A lone phenylalanine, the only aromatic residue in the site, sits among the leucines and valines of a helical stretch near the C-terminus of the cell division protein ZapA from Rickettsiales. A 75-residue minibinder lays two helices along this stretch. Every structure and binding outcome described here is computed, and none is measured.

Target: MSIVTITLNNKTFKLSCPEDSKEHLVLLAQHLDLEIESMKTVNPSASFELLLVMTALNLMDEKQSGNEKTGGEILENANQNFQQLLSSLRSELNIVAKKVKK

Starting binder: SKERRRFIRIYFENQAVKRKIRRALTEPGPRFMALAESVGDEEMIETVKADRGVLIGLMREAEALEAEIKAKIAA

Each design makes swaps in the parent, the best binder up to that point. Swapped residues belong to the binder, and the residues they contact belong to ZapA.

## Design 1

D41V replaces a loop aspartate resting against L75, and L55F enlarges a second-helix leucine touching F82 and L86. Predicted affinity decreases sharply. No reliable binding mode emerges. A ring may crowd F82, or valine may disturb the loop.

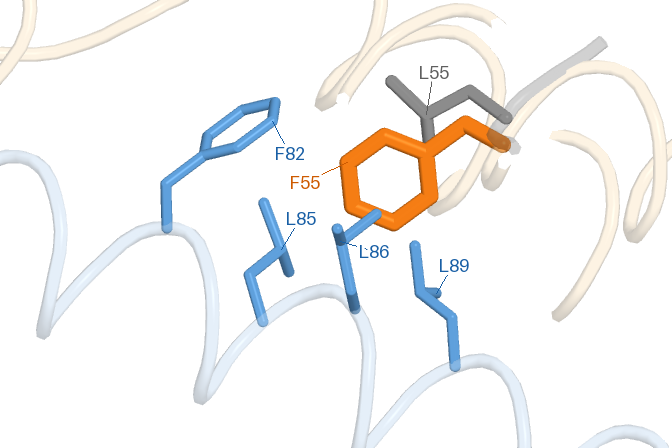
L55F overlaid on the parent's pose near F82, L85, L86 and L89, with the old side chain gray, the new one orange and the target blue. Each close-up shows one of several predicted models, with close polar atoms joined by dashes; the text goes by what most predictions agree on, which may be fewer bonds.

## Design 2

N14F and I21E alter first-helix contacts with V96 and L89, respectively, while E61Y replaces a glutamate that pairs with R90 and touches L93. The result is a large decrease in predicted affinity, and the binder's placement becomes uncertain. Putting charge against a leucine and removing a salt bridge are both plausible costs.

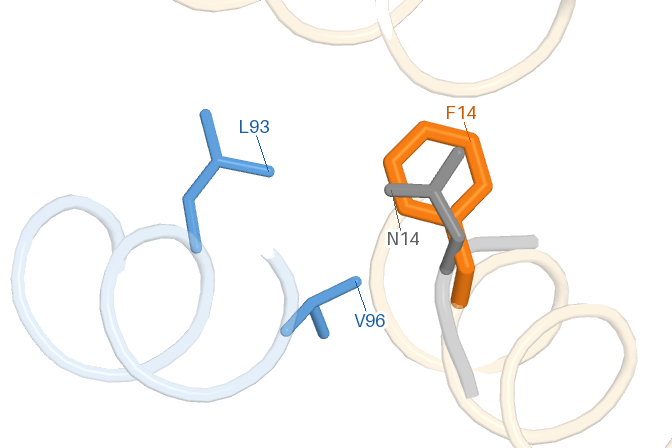
N14F overlaid on the parent's pose, beside L93 and V96.

## Design 3

R6D replaces an arginine hydrogen-bonded to the K99 backbone, I21Y changes the contact with L89, and L65I reshapes a leucine meeting L93, A97 and V100. Predicted affinity decreases greatly. With no dependable pose the cause is unclear, though tyrosine may be too bulky at 21.

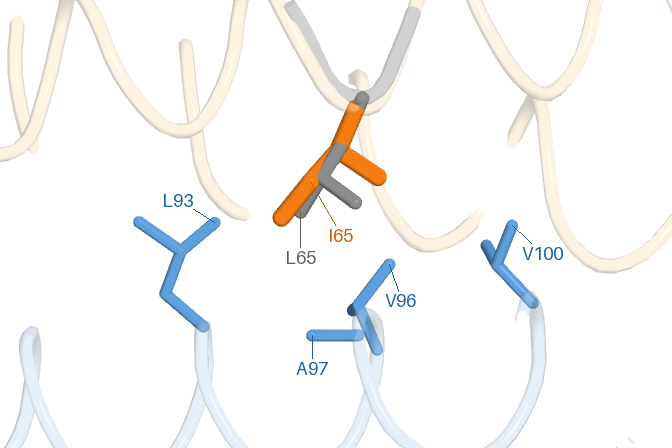
L65I overlaid on the parent's pose, with L93, V96, A97 and V100.

## Design 4

P28D replaces a first-helix proline that grazes F82 and L85. D51F replaces a second-helix aspartate that lies against F82 and L86 and hydrogen-bonds to Q83. Predicted affinity increases, and this design becomes the parent.

D28 meets F82 and L85 more fully, while F51 gives up the hydrogen bond but covers F82, Q83 and L86. A ring probably suits this largely nonpolar patch better than a carboxylate, although either swap could supply the gain.

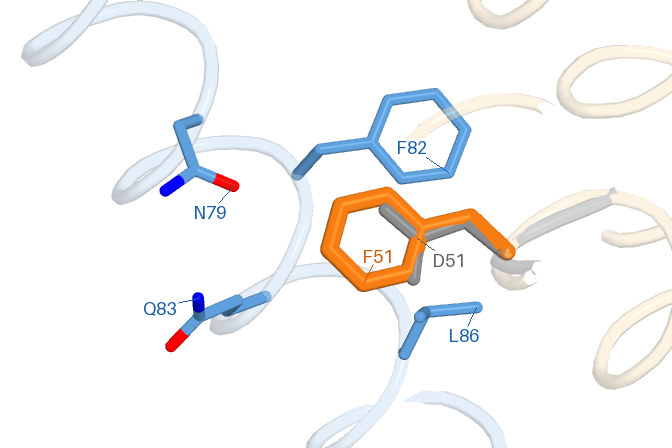
D51F among N79, F82, Q83 and L86.

## Design 5

D28P restores proline at the contact with F82 and L85, R31E reverses a charge with no stable target partner, and F32L shrinks a ring spanning L75, A78, N79 and F82. A steep decrease in predicted affinity follows.

The binder shifts, bringing P28 to I74 and leaving L32 with L75 and F82. Its T47 and V48 reach F82 and its F51 reaches L85, but L35 loses I74, and V39 and D41 lose L75. The swaps together seem to unseat this end of the interface.

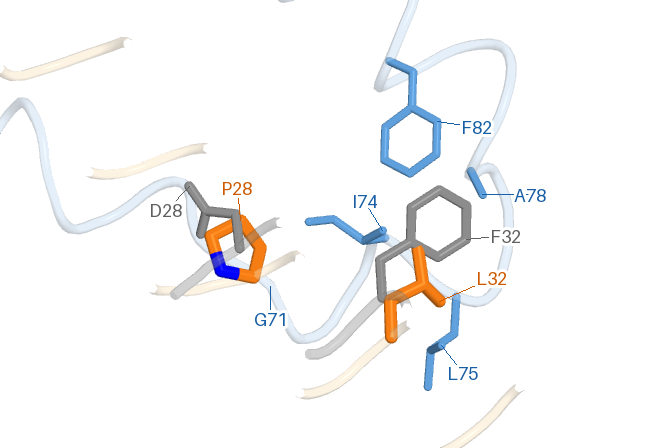
F32L and D28P near G71, I74, L75, A78 and F82, with the old binder overlaid on the new pose.

## Design 6

All the swaps fall in the second helix: L58V at a contact with R90 and L93, L65K against L93, A97 and V100, and K72R at a marginal contact with V100. Predicted affinity decreases markedly, and no convincing complex forms. Valine may fall short of L93, and lysine brings charge to a hydrophobic patch.

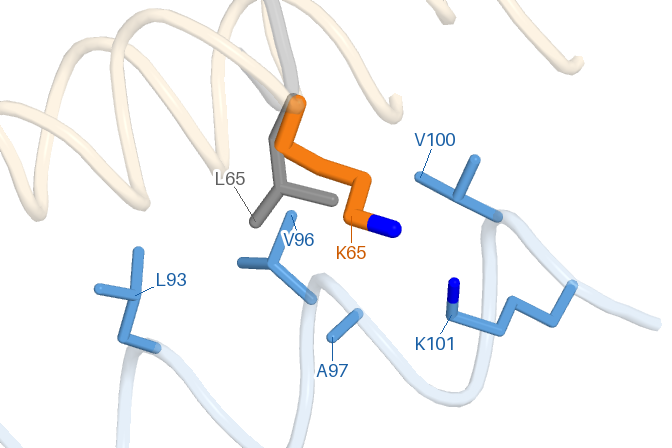
L65K overlaid on the parent's pose, near L93, V96, A97, V100 and K101.

## Design 7

A24L enlarges a first-helix alanine that skims F82, L85 and L89, and I69M changes a second-helix contact with V100. Here predicted affinity decreases.

L24 rests against F82 and L85, and M69 keeps V100. However, the binder's V17 loses E92 and L93, and its K20 loses close packing with E92. The extra bulk may prop the first helix away from the target.

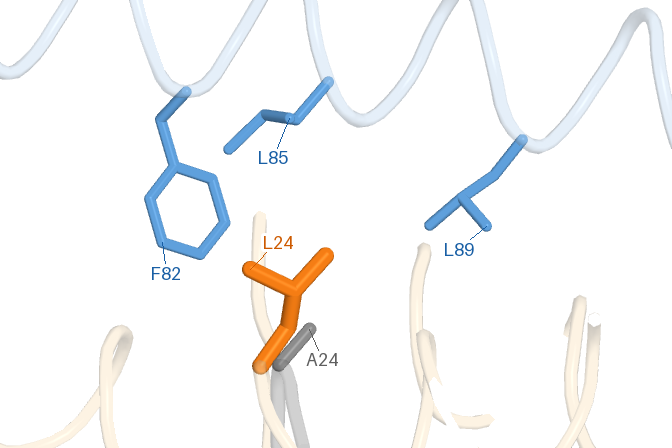
A24L facing F82, L85 and L89.

## Design 8

F7W enlarges a first-helix ring against V100, F12E changes a residue without a lasting target contact, and F51Y adds a hydroxyl to the ring over F82, Q83 and L86. Predicted affinity increases, making this the new parent.

W7 stays on V100 and E12 remains uninvolved. Y51 keeps F82 and L86, extends to N79, and hydrogen-bonds to N79 and Q83. Tyrosine appears well matched to a nonpolar patch edged with amides, but its share of the gain is not isolated.

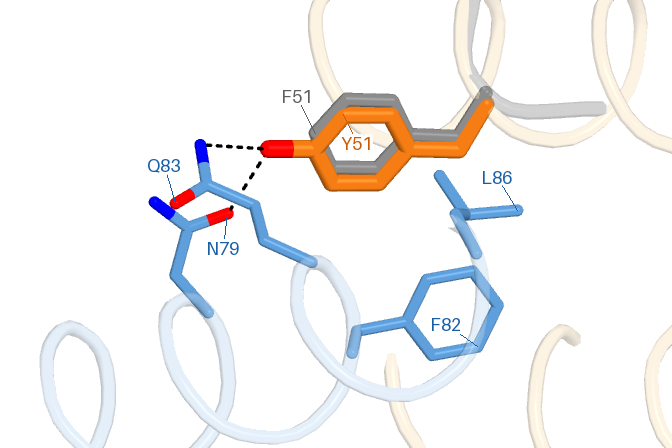
F51Y with N79, F82, Q83 and L86.

## Design 9

W7L shrinks the side chain against V100, and I10E puts an acid at a first-helix contact with K99. Predicted affinity is essentially unchanged, so the parent stays.

L7 loses steady contact, while E10 touches K99 and V100. Nearby contacts reshuffle, including a new hydrogen bond from the binder's K72 to the V100 backbone. Gains and losses may cancel.

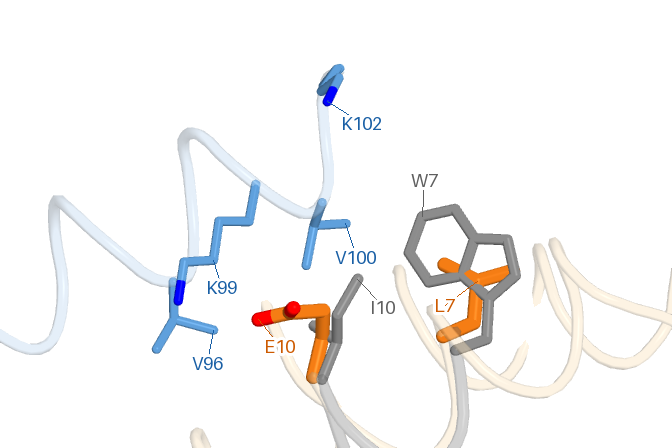
I10E and W7L near V96, K99, V100 and K102.

## Design 10

V54T adds polarity at a faint second-helix contact with L86, and L65Y puts a ring against L93, A97 and V100. Little changes in predicted affinity.

T54 remains peripheral, and Y65 keeps L93 and A97 but loses V100. The ring can apparently supply much of the nonpolar surface that leucine offers.

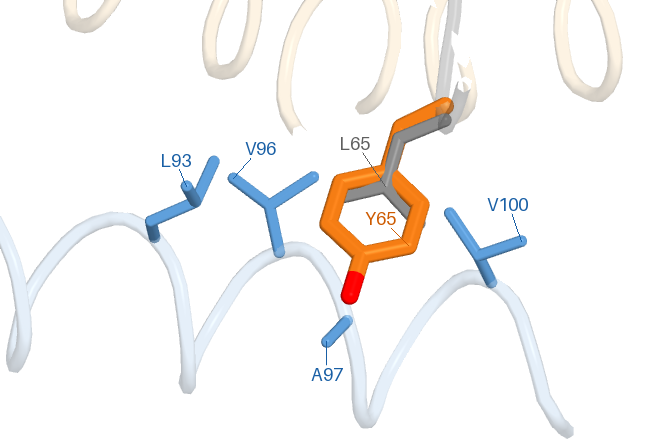
L65Y beside L93, V96, A97 and V100.

## Design 11

R6D replaces the hydrogen-bond donor to the K99 backbone, W7F trims the ring on V100, and A62Y enlarges a second-helix alanine just within reach of L93. Together they decrease predicted affinity.

D6 has no stable partner, F7 only brushes K99, V100 and K102, and Y62 gains no closer hold on L93. The binder's L65 trades V100 for V96. This end may be looser, though the contacts single out no swap.

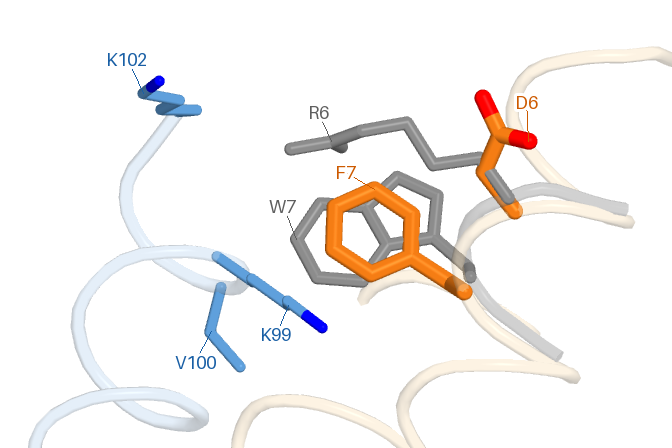
W7F and R6D near K99, V100 and K102.

## Design 12

E13D shortens the first-helix acid paired with K99, and V17I extends a valine touching E92 and L93. Predicted affinity holds about level.

D13 retains the salt bridge and I17 also reaches V96, while the binder's K20 packs less closely with E92. Both swaps preserve the original chemistry, which probably explains the tolerance.

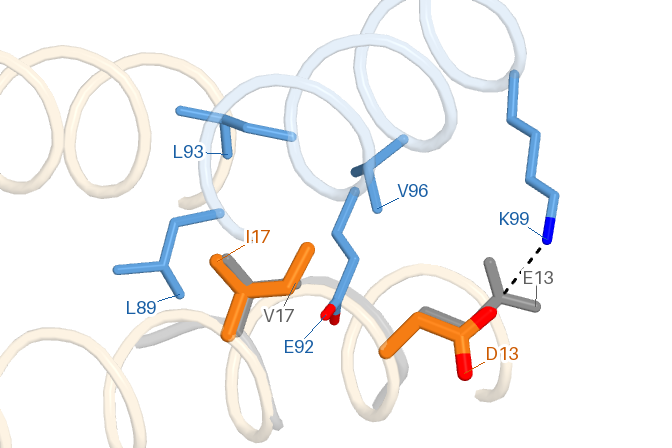
V17I and E13D along L89, E92, L93, V96 and K99.

## Design 13

D28N neutralizes the residue touching L85, F32L removes the ring over L75, A78, N79 and F82, and L58N makes the contact with R90 and L93 polar. Predicted affinity decreases heavily, with no trustworthy pose. L58N is a plausible contributor because asparagine, like valine in design 6, offers less nonpolar reach than leucine.

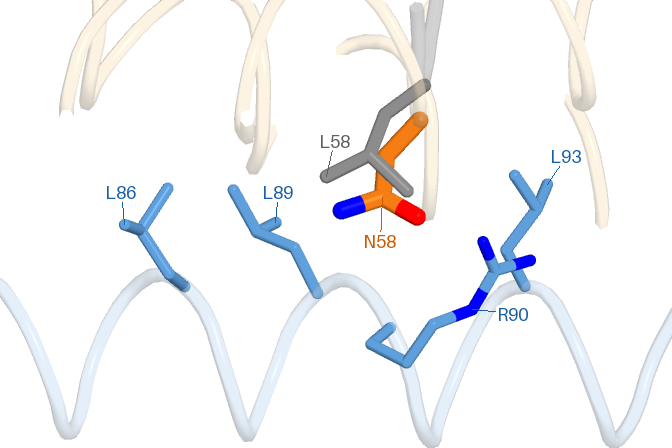
L58N overlaid on the parent's pose, with L86, L89, R90 and L93.

## Design 14

V17L alters the contact with E92 and L93, A36K lengthens a first-helix alanine grazing L75, and E61D shortens the acid that pairs with R90 and touches L93. The decrease in predicted affinity is large.

L17 keeps its partners, K36 finds none, and D61 retains L93 but loses the salt bridge, probably for lack of reach. Despite some new contacts elsewhere, the binder's D28, D41 and L55 lose L85, L75 and F82, respectively, suggesting a wider disturbance.

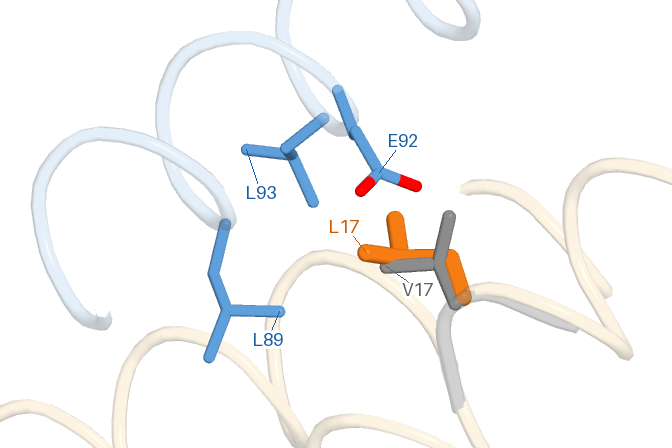
V17L near L89, E92 and L93, with the old binder overlaid on the new pose.

## Design 15

E13A removes the acid paired with K99. Y51H substitutes a smaller ring for the tyrosine that covers F82 and L86 and bonds to N79 and Q83. Predicted affinity stays much the same.

A13 merely skims V96, while H51 keeps F82, L86 and the hydrogen bond to N79. Neither the K99 salt bridge nor the Q83 bond seems essential.

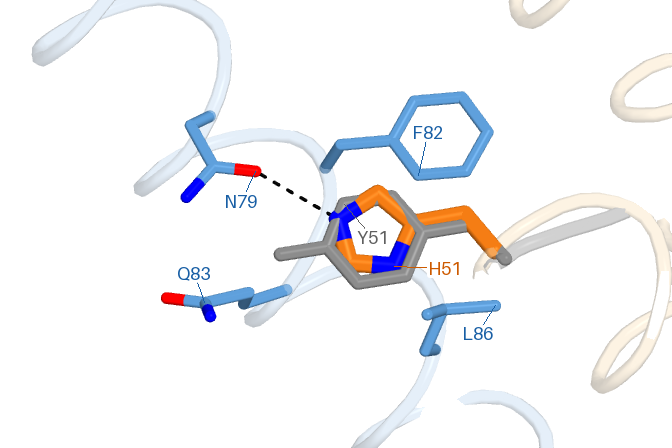
Y51H among N79, F82, Q83 and L86.

## Design 16

R6F replaces the arginine bonded to the K99 backbone, and F32L shrinks the contact with L75, A78, N79 and F82. There is no appreciable change in predicted affinity.

F6 makes no steady contact, and L32 keeps A78, N79 and F82 while releasing L75. This suggests that F32L alone does not explain designs 5 and 13, and that losing the backbone bond alone does not explain designs 3 and 11.

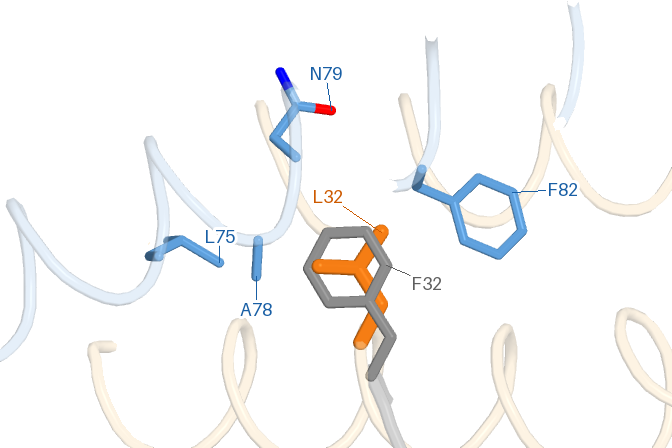
F32L facing L75, A78, N79 and F82.

## What the predictions favor

Design 8 is the best overall, carrying F7W, F12E, P28D and D51Y. Its interface is confidently modelled, and its predicted affinity is greatly increased over the start.

Final binder: SKERRRWIRIYEENQAVKRKIRRALTEDGPRFMALAESVGDEEMIETVKAYRGVLIGLMREAEALEAEIKAKIAA

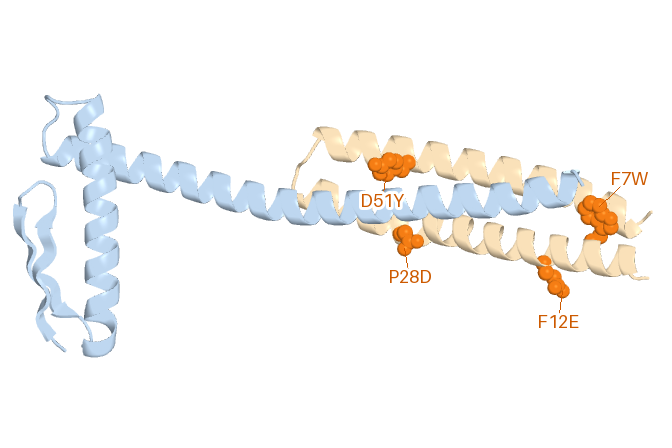
The final complex, with the target pale blue, the binder pale orange and side chains that differ from the start as orange spheres.

The predictions favor continuous nonpolar cover from the target's L75 through F82, L86, L89 and L93 to V100. Both gains involve binder position 51, where a ring covers F82 and L86, preferably a tyrosine or histidine that also bonds to N79. The best design holds the rest of the stripe with V17, I21, L55, L58 and L65, keeps phenylalanine at 32, where leucine can also serve, and uses E61 to reach the target's R90. Binder positions 6, 7, 10 and 13, facing K99 and V100, are more forgiving.

The swaps to avoid are inferred from combinations, so each remains tentative. They are added bulk at binder positions 24 and 55, charge or a large ring at 21, shorter side chains at 58, lysine or isoleucine at 65, aspartate at 6, and replacements at 61 that give up the salt bridge to R90.